The binder covered a helical face of a bacterial MarR-family transcriptional regulator, where small threonine and alanine side chains lay beside a positively charged lysine and arginine. It also reached a neighboring strand and the target's C-terminal tail.

Target sequence: MTDKASATAATTARAGDGQARPKAPFAATLAEMDGRCNCTASRRATRYLTAAYDKALTPVGLRTTQFNILHRLALGGRTTITALSQRIAMDRTTLATNLKPLERDGLLVVRSSDTDRRARAVEITEAGLERLEAAVPLWKAAQDQFESTFGASEAAELRAALRAVLETGFDPWAE

The starting design was a helical minibinder of 73 residues: QPNYESEELRRYEIREHLRDVRELGLSEKEALEIIEWLIEDSKGDPKVNRFYKKMYEELQELIKNGLVDEFIQ

Predicted starting complex, target first:
Amino acid sequence: MTDKASATAATTARAGDGQARPKAPFAATLAEMDGRCNCTASRRATRYLTAAYDKALTPVGLRTTQFNILHRLALGGRTTITALSQRIAMDRTTLATNLKPLERDGLLVVRSSDTDRRARAVEITEAGLERLEAAVPLWKAAQDQFESTFGASEAAELRAALRAVLETGFDPWAE
Amino acid sequence: QPNYESEELRRYEIREHLRDVRELGLSEKEALEIIEWLIEDSKGDPKVNRFYKKMYEELQELIKNGLVDEFIQ
């Protein structure tokens, strides 16, 4: 069976081939914009690091987000979904969704309280602490590998800049 | 302070929730249970509580009508 689909590919980069192309001054504007989008740059960096850290944590069966949740619970103890979401800067819905697999696996519990409390409490279990402990050396290796290549000072500056982004008040969902 | 009266925000949150549910391999039943947690967690704040109740109702309708895949796109 012969493939006849190749005829149109030969001239896609050339004028007159039916390809839409921007004209000056719009073309110059597009060139000046290249590489300057803060949203795109941050998203690409986040996806890259998330994939790398998720891979590093594979042996203990945790994603990076889950590791962070367990870490925060271990440090701060029993808390509510609302308080935890504020502490880790994650919206409540995303947090609750990520808590579900951890609860299913017995790494944390969501208690309705035997005192008839209105808010549910989230608490790490002994199994969760053990999983977190097993994860720590894998996380440290990922940290060390990244910083040995990127630079420890540069990594600290990156974290500071990212914290500053969260403080800009640039939130389209706020009133 | 998110605008918890915004229908646009509610639909955005439903979409993101469903994408997370899919990525984490959770069921549609679990997707609803998670919103139930948020309804209970928000009983002390009437605006937030109402937001999650409406979110639950809309998600339940999407599931009932087989529209989840279309809605996520």

All structures and binding effects described here were predicted by computation, and none was measured. Each variant was made from the running best, initially the starting design, and compared with it. Substitutions were always in the binder, and residues numbered above 73 belong to the target.

## Variant 1: position 26

The first variant had glutamate in place of Leu26, a loop residue that rested against the target's Lys100 and Pro101. It was predicted to bind worse and was set aside. No reliable placement on the target emerged, so its contacts were unknown. A charged group was plausibly a poor replacement for leucine against a proline ring and the hydrocarbon stem of a lysine.

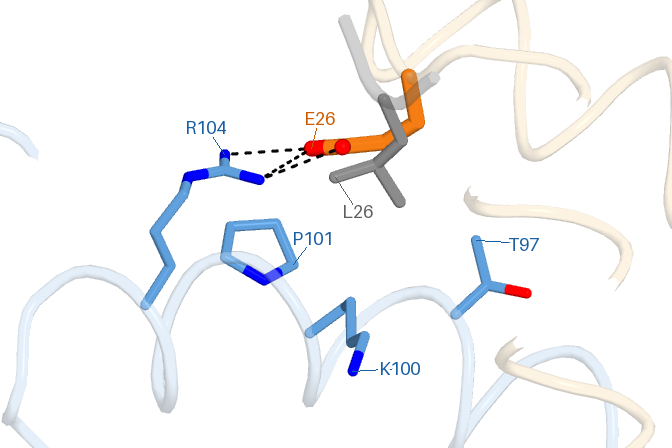
Glutamate (orange) in place of Leu26 (gray), with target residues Thr97, Lys100, Pro101 and Arg104 in blue. In every panel, a dashed line is a polar contact in that particular model; the description keeps to bonds found in a majority of the models.

## Variant 2: position 2

Tyrosine went in place of Pro2, which grazed the target's Trp173 and Ala174 from the binder's N-terminal loop. Predicted binding hardly moved, and proline stayed. The tyrosine did lie against Trp173, but contact between two potentially mobile chain ends may have been worth little.

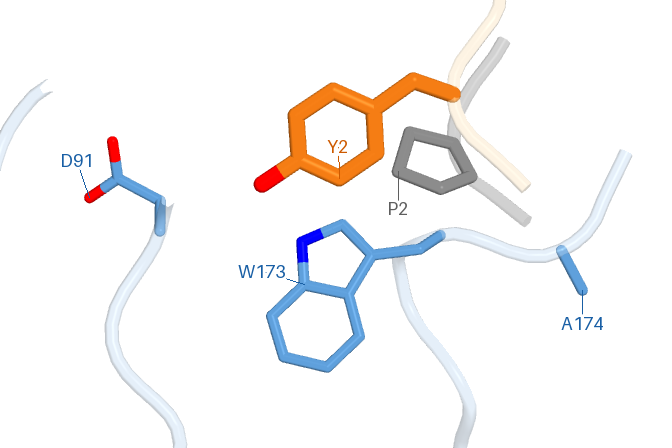
Tyrosine in place of Pro2, with target residues Asp91, Trp173 and Ala174.

## Variant 3: position 12

In the first helix, phenylalanine was tried in place of Tyr12, whose ring leaned on the target's Trp173. The modelled interaction was essentially unchanged, so tyrosine remained. Phenylalanine made the same contact, suggesting that the hydroxyl group contributed little.

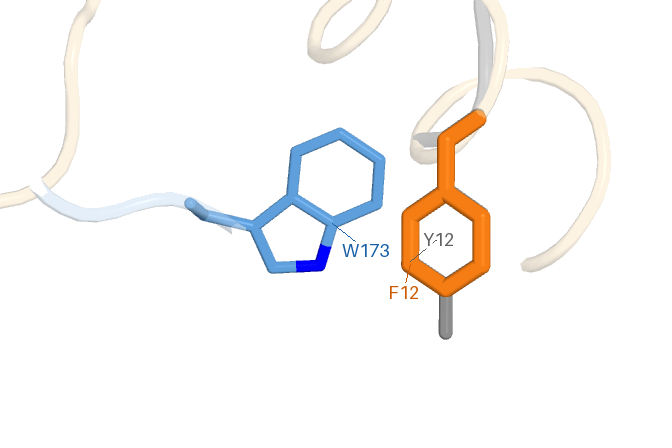
Phenylalanine in place of Tyr12, with the target's Trp173.

## Variant 4: position 8

This variant carried tryptophan in place of Glu8, another first-helix residue touching the target's Trp173. It was predicted to bind about as well and was not kept. The new ring found no lasting partner. Meanwhile the binder's Pro2 gained contact with Trp173 and Tyr12 lost it, perhaps an even exchange.

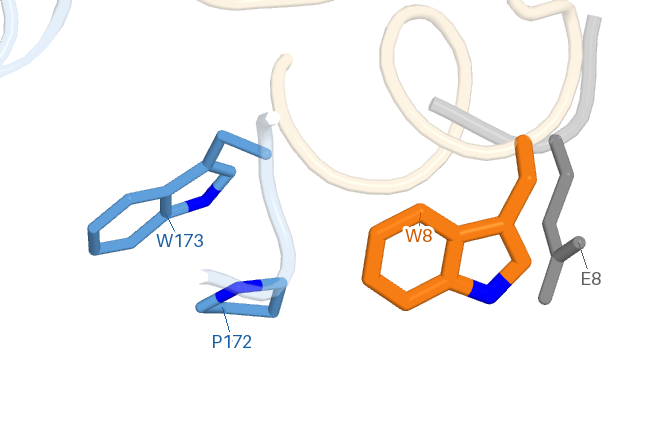
Tryptophan in place of Glu8, with target residues Pro172 and Trp173.

## Variant 5: position 34

Tyrosine was put in place of Ile34, which sat in the second helix against the target's Ala96, Thr97 and Lys100. The substitution was predicted to impair binding, leaving the starting design as the running best. The complex could not be modelled with confidence, so any explanation was tentative, but a large ring may not have fitted the space that isoleucine occupied.

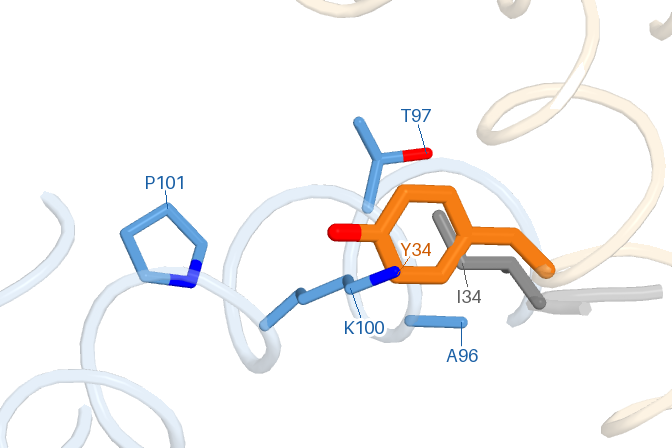
Tyrosine in place of Ile34, with target residues Ala96, Thr97, Lys100 and Pro101.

## Variant 6: position 61

Lysine in place of Glu61 reversed a charge in the third helix, at a site with no persistent target contact. Predicted binding stayed level, and the change was dropped. Lysine also lay away from the target, which probably explained the indifference.

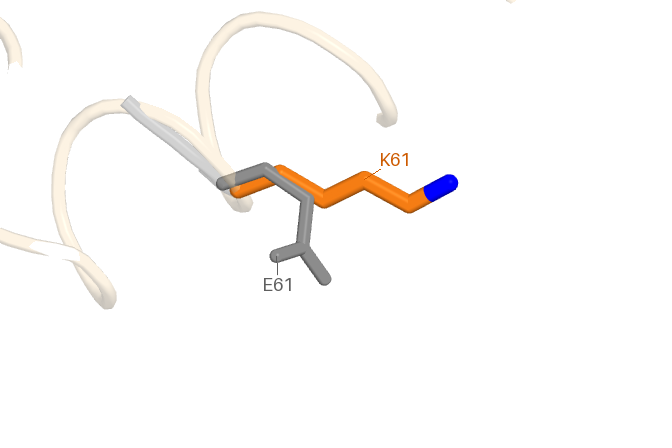
Lysine in place of Glu61, with no target residue near enough to be drawn.

## Variant 7: position 43

Next came arginine in place of Lys43, a loop residue just beyond the second helix that had no regular partner on the target. The modelled interaction got much stronger, and this variant became the running best. Arginine only brushed the target's Arg118, while the binder's Asn3 lost its backbone hydrogen bond to Trp173 and its contact with Glu175, and Leu9 parted from Trp173. These changes did not explain so large a gain.

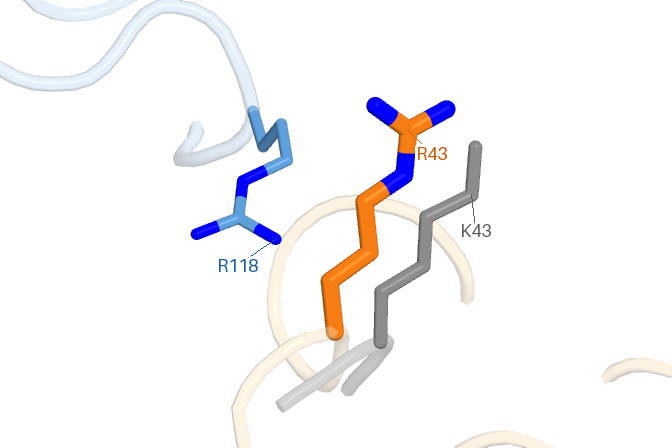
Arginine in place of Lys43, with the target's Arg118.

## Variant 8: position 34

With Arg43 carried forward, methionine was tried in place of Ile34, the residue lying against the target's Ala96, Thr97 and Lys100. This variant was predicted to bind far worse and was discarded. Methionine reached the same residues, and the binder's Trp37 and Leu38 even added contacts with Arg120 and Ile81, respectively. The contacts therefore did not account for the loss. One possibility was that a flexible, unbranched chain filled the site less snugly than compact isoleucine.

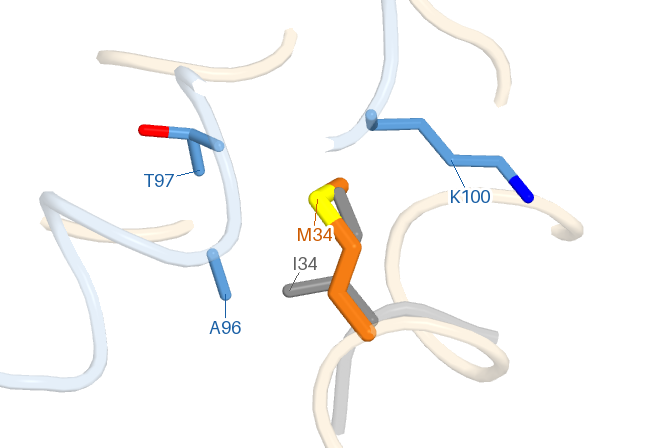
Methionine in place of Ile34, with target residues Ala96, Thr97 and Lys100.

## Variant 9: position 2

Lysine went in place of Pro2, which had no stable target contact in the running best. The substitution was predicted to improve binding and was carried forward. Lys2 formed a salt bridge with the target's Asp91, and the binder's Tyr52 gained a hydrogen bond to Thr93. Pairing with an acidic residue offered a likely reason why lysine helped where tyrosine had made no difference.

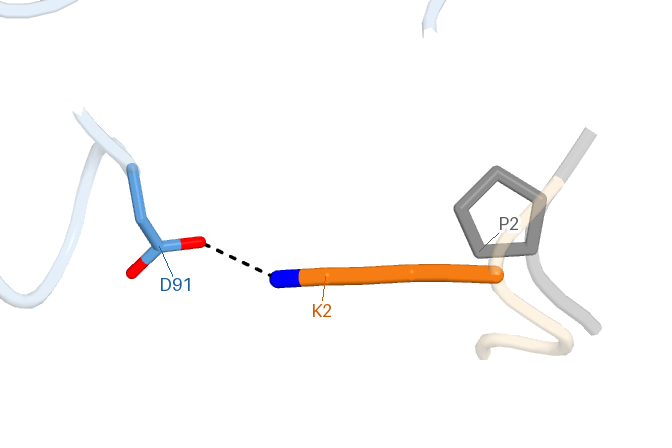
Lysine in place of Pro2, with the target's Asp91.

## Variant 10: position 1

This variant had asparagine in place of Gln1, which hydrogen-bonded to the target's backbone at Ala174 and Glu175 and lay against Glu175. No appreciable change in binding was predicted, and glutamine stayed. The shorter amide merely skimmed Trp173, so the hydrogen bonds to the tail appeared dispensable.

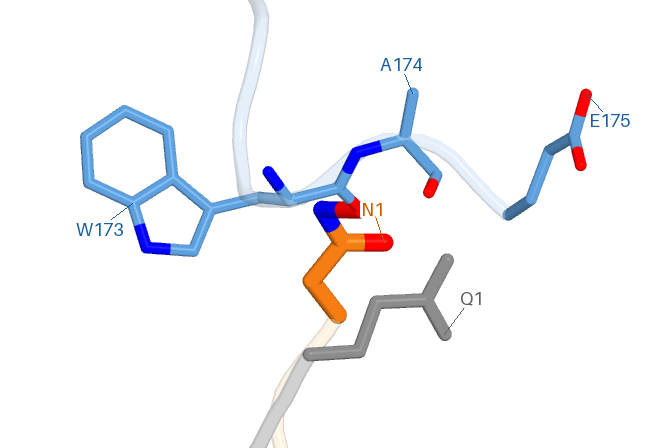
Asparagine in place of Gln1, with target residues Trp173, Ala174 and Glu175.

## Variant 11: position 43

Aspartate was put in place of Arg43, which by then rested on the target's Ser113. The modelled interaction held steady, and the running best kept arginine. Aspartate made no sustained target contact. Since the opposite charge served about equally well, the earlier gain at this position was unlikely to have come from positive charge or a specific arginine contact.

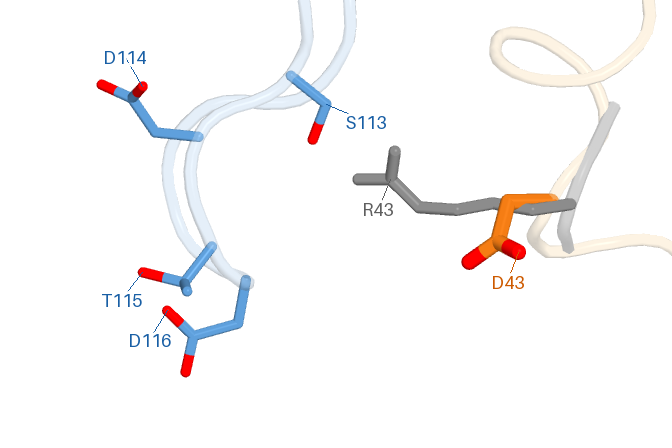
Aspartate in place of Arg43, with target residues Ser113, Asp114, Thr115 and Asp116.

## Variant 12: position 33

In the second helix, aspartate went in place of Glu33, the salt-bridge partner of the target's Lys100. The change was predicted to diminish binding sharply and was rejected. The bridge disappeared, the binder's Glu30 and Trp37 lost contact with Lys100, and Leu26 left Pro101. New contacts between the binder's first three residues and the target's tail did not compensate. Aspartate, with the same charge but one methylene fewer, probably could not reach the lysine and hold it among its other partners.

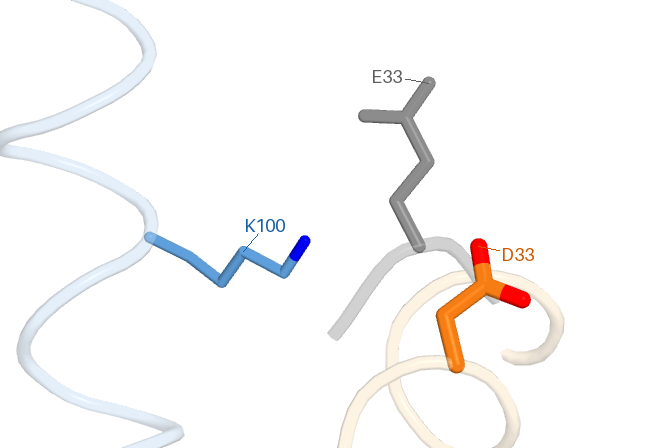
Aspartate in place of Glu33, with the target's Lys100.

## Variant 13: positions 17 and 40

Two substitutions came together: phenylalanine in place of His17 and aspartate in place of Glu40. His17, in the first helix, had hydrogen-bonded to the target's Thr97, while Glu40, in the second, had touched and hydrogen-bonded to Ser113. The pair was predicted to boost binding, and both entered the running best.

Phe17 lay across the target's Thr93 and Thr97, and Asp40 settled against Arg120. The ring may have suited the threonine methyl groups, and the acid may have benefited from the nearby positive charge. Neither substitution was tried alone, so the credit could not be assigned.

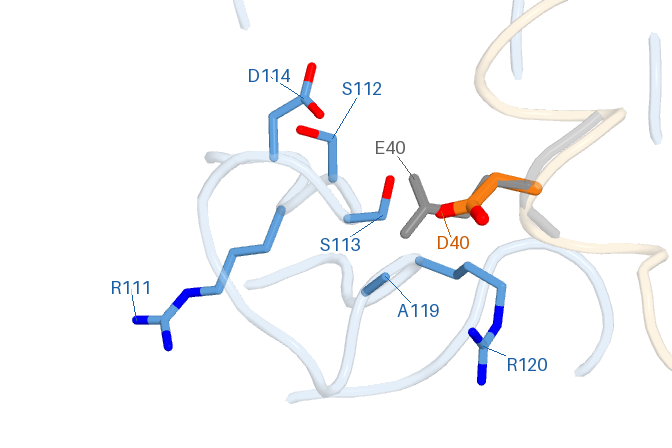
Aspartate in place of Glu40, with target residues Arg111, Ser112, Ser113, Asp114, Ala119 and Arg120.

## Variant 14: position 34

Leucine was tried in place of Ile34, which still touched the target's Ala96, Thr97 and Lys100. The modelled interaction got weaker, so isoleucine stayed. Leucine kept Ala96 and Thr97 but lost Lys100. The binder's Glu33 and Trp37 also let go of that lysine, and Leu26 lost Pro101, although Gln1, Asn3 and Tyr4 gained hydrogen bonds to the target. Leucine branches one carbon farther from the backbone than isoleucine, so this result, with those for tyrosine and methionine, suggested that the site was sensitive to shape.

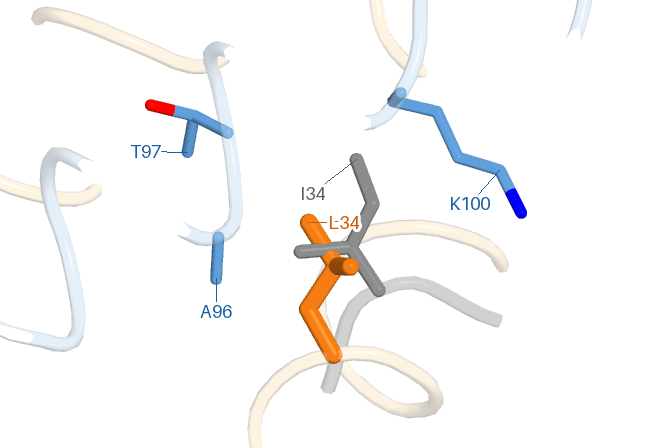
Leucine in place of Ile34, with target residues Ala96, Thr97 and Lys100.

## Variant 15: position 13

Arginine went in place of Glu13, a first-helix residue whose negative charge sat near that of the target's Asp91. Binding was predicted to be much the same, and the variant was not adopted. Arg13 made only glancing contact with Asp91 and Thr93, and the binder's Lys2 lost its salt bridge to Asp91. That loss may have cancelled any relief from repulsion.

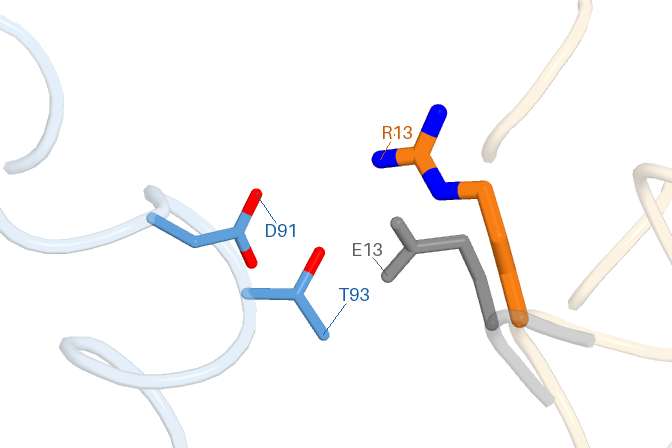
Arginine in place of Glu13, with target residues Asp91 and Thr93.

## Variant 16: positions 20 and 25

This variant combined serine in place of Asp20, in the first helix, with serine in place of Gly25, in the following loop. Asp20 had lightly touched the target's Thr94 and Thr97, and Gly25 had grazed Arg104. The modelled interaction was neither stronger nor weaker, and neither change was kept. Ser20 brushed Thr97 and Ser25 brushed Arg104, apparently too faintly to matter.

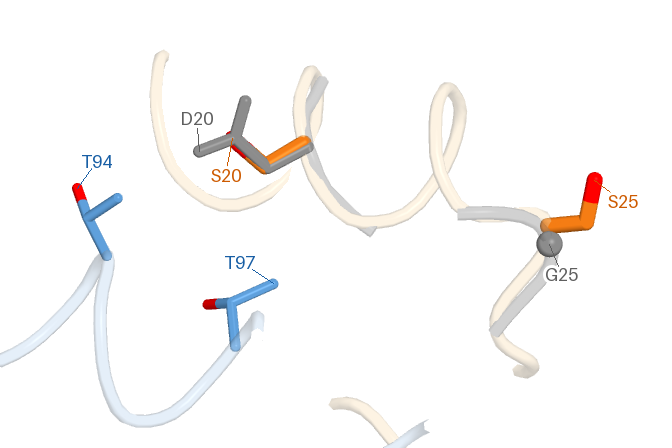
Serines in place of Asp20 and Gly25, with target residues Thr94 and Thr97.

## Variant 17: position 1

Serine was put in place of Gln1, which at this stage only skimmed the target's Pro172, Ala174 and Glu175. Predicted binding was about equal, so the running best stood. Serine made a faint contact with Glu175. As with asparagine, the result suggested that little depended on this terminal side chain.

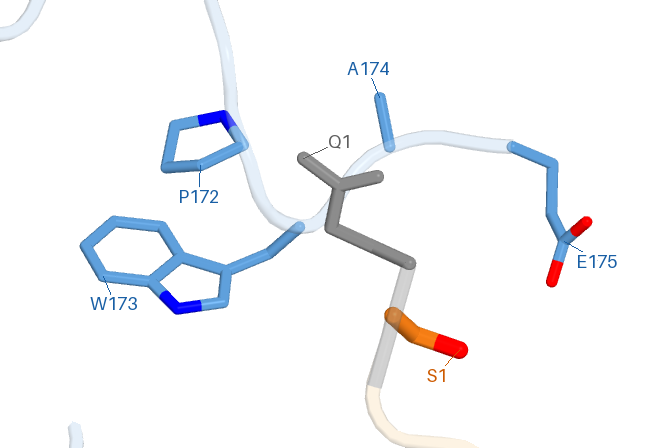
Serine in place of Gln1, with target residues Pro172, Trp173, Ala174 and Glu175.

## Variant 18: position 55

In the third helix, isoleucine went in place of Met55, which just reached the target's Thr93. The substitution left the modelled interaction as it was, and methionine was retained. Isoleucine had no consistent target contact, implying that the original light touch had added little.

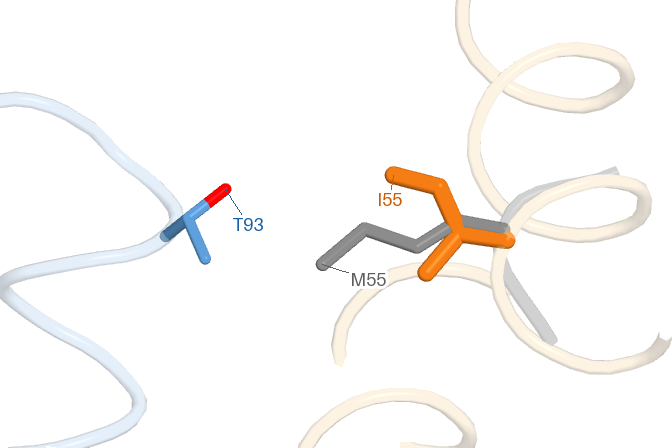
Isoleucine in place of Met55, with the target's Thr93.

## The resulting design

The overall best was variant 13: QKNYESEELRRYEIREFLRDVRELGLSEKEALEIIEWLIDDSRGDPKVNRFYKKMYEELQELIKNGLVDEFIQ

It carried lysine in place of Pro2, phenylalanine in place of His17, aspartate in place of Glu40 and arginine in place of Lys43. It was predicted to bind far better than the starting design, and its interface was modelled with confidence.

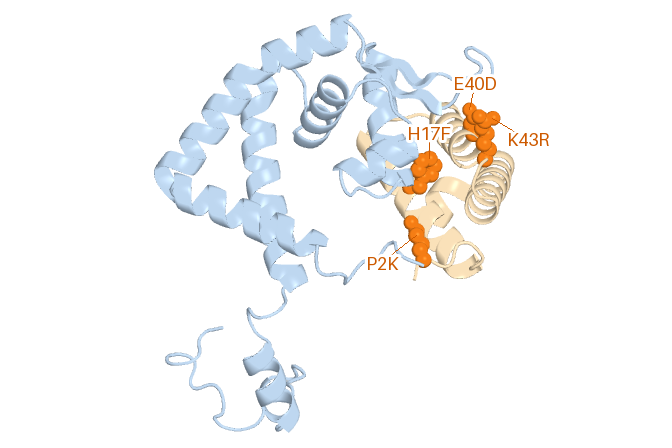
The whole final complex, with the target in pale blue, the binder in pale orange and the side chains that differ from the start as orange spheres.

The predictions favored a binder that surrounded the target's Lys100, with a nonpolar leucine at position 26, isoleucine at 34 and a glutamate at 33 long enough to form a salt bridge. The binder's Glu30 and Trp37 completed this cluster, the acid also pairing with Arg104 and the large ring covering Ile81, Leu99, Glu103 and Val110. Nearby, Leu38 lay on Arg92, Thr93 and Ala96, and Asp41 hydrogen-bonded to Ile81 and Thr82. These last four binder positions were never varied, so their importance was inferred from contacts alone.

Around that center, the predictions favored lysine at position 2, within reach of the target's Asp91, and the combination of an aromatic ring at 17 with a short acid at 40. They preferred arginine to lysine at 43 for reasons that remained unclear, with aspartate doing about as well as arginine. Extra contacts with the target's tail brought no evident reward. The changes to avoid, according to the predictions, were those around Lys100: an acid at position 26, a shorter acid at 33, or a differently shaped side chain at 34, even one as similar as leucine.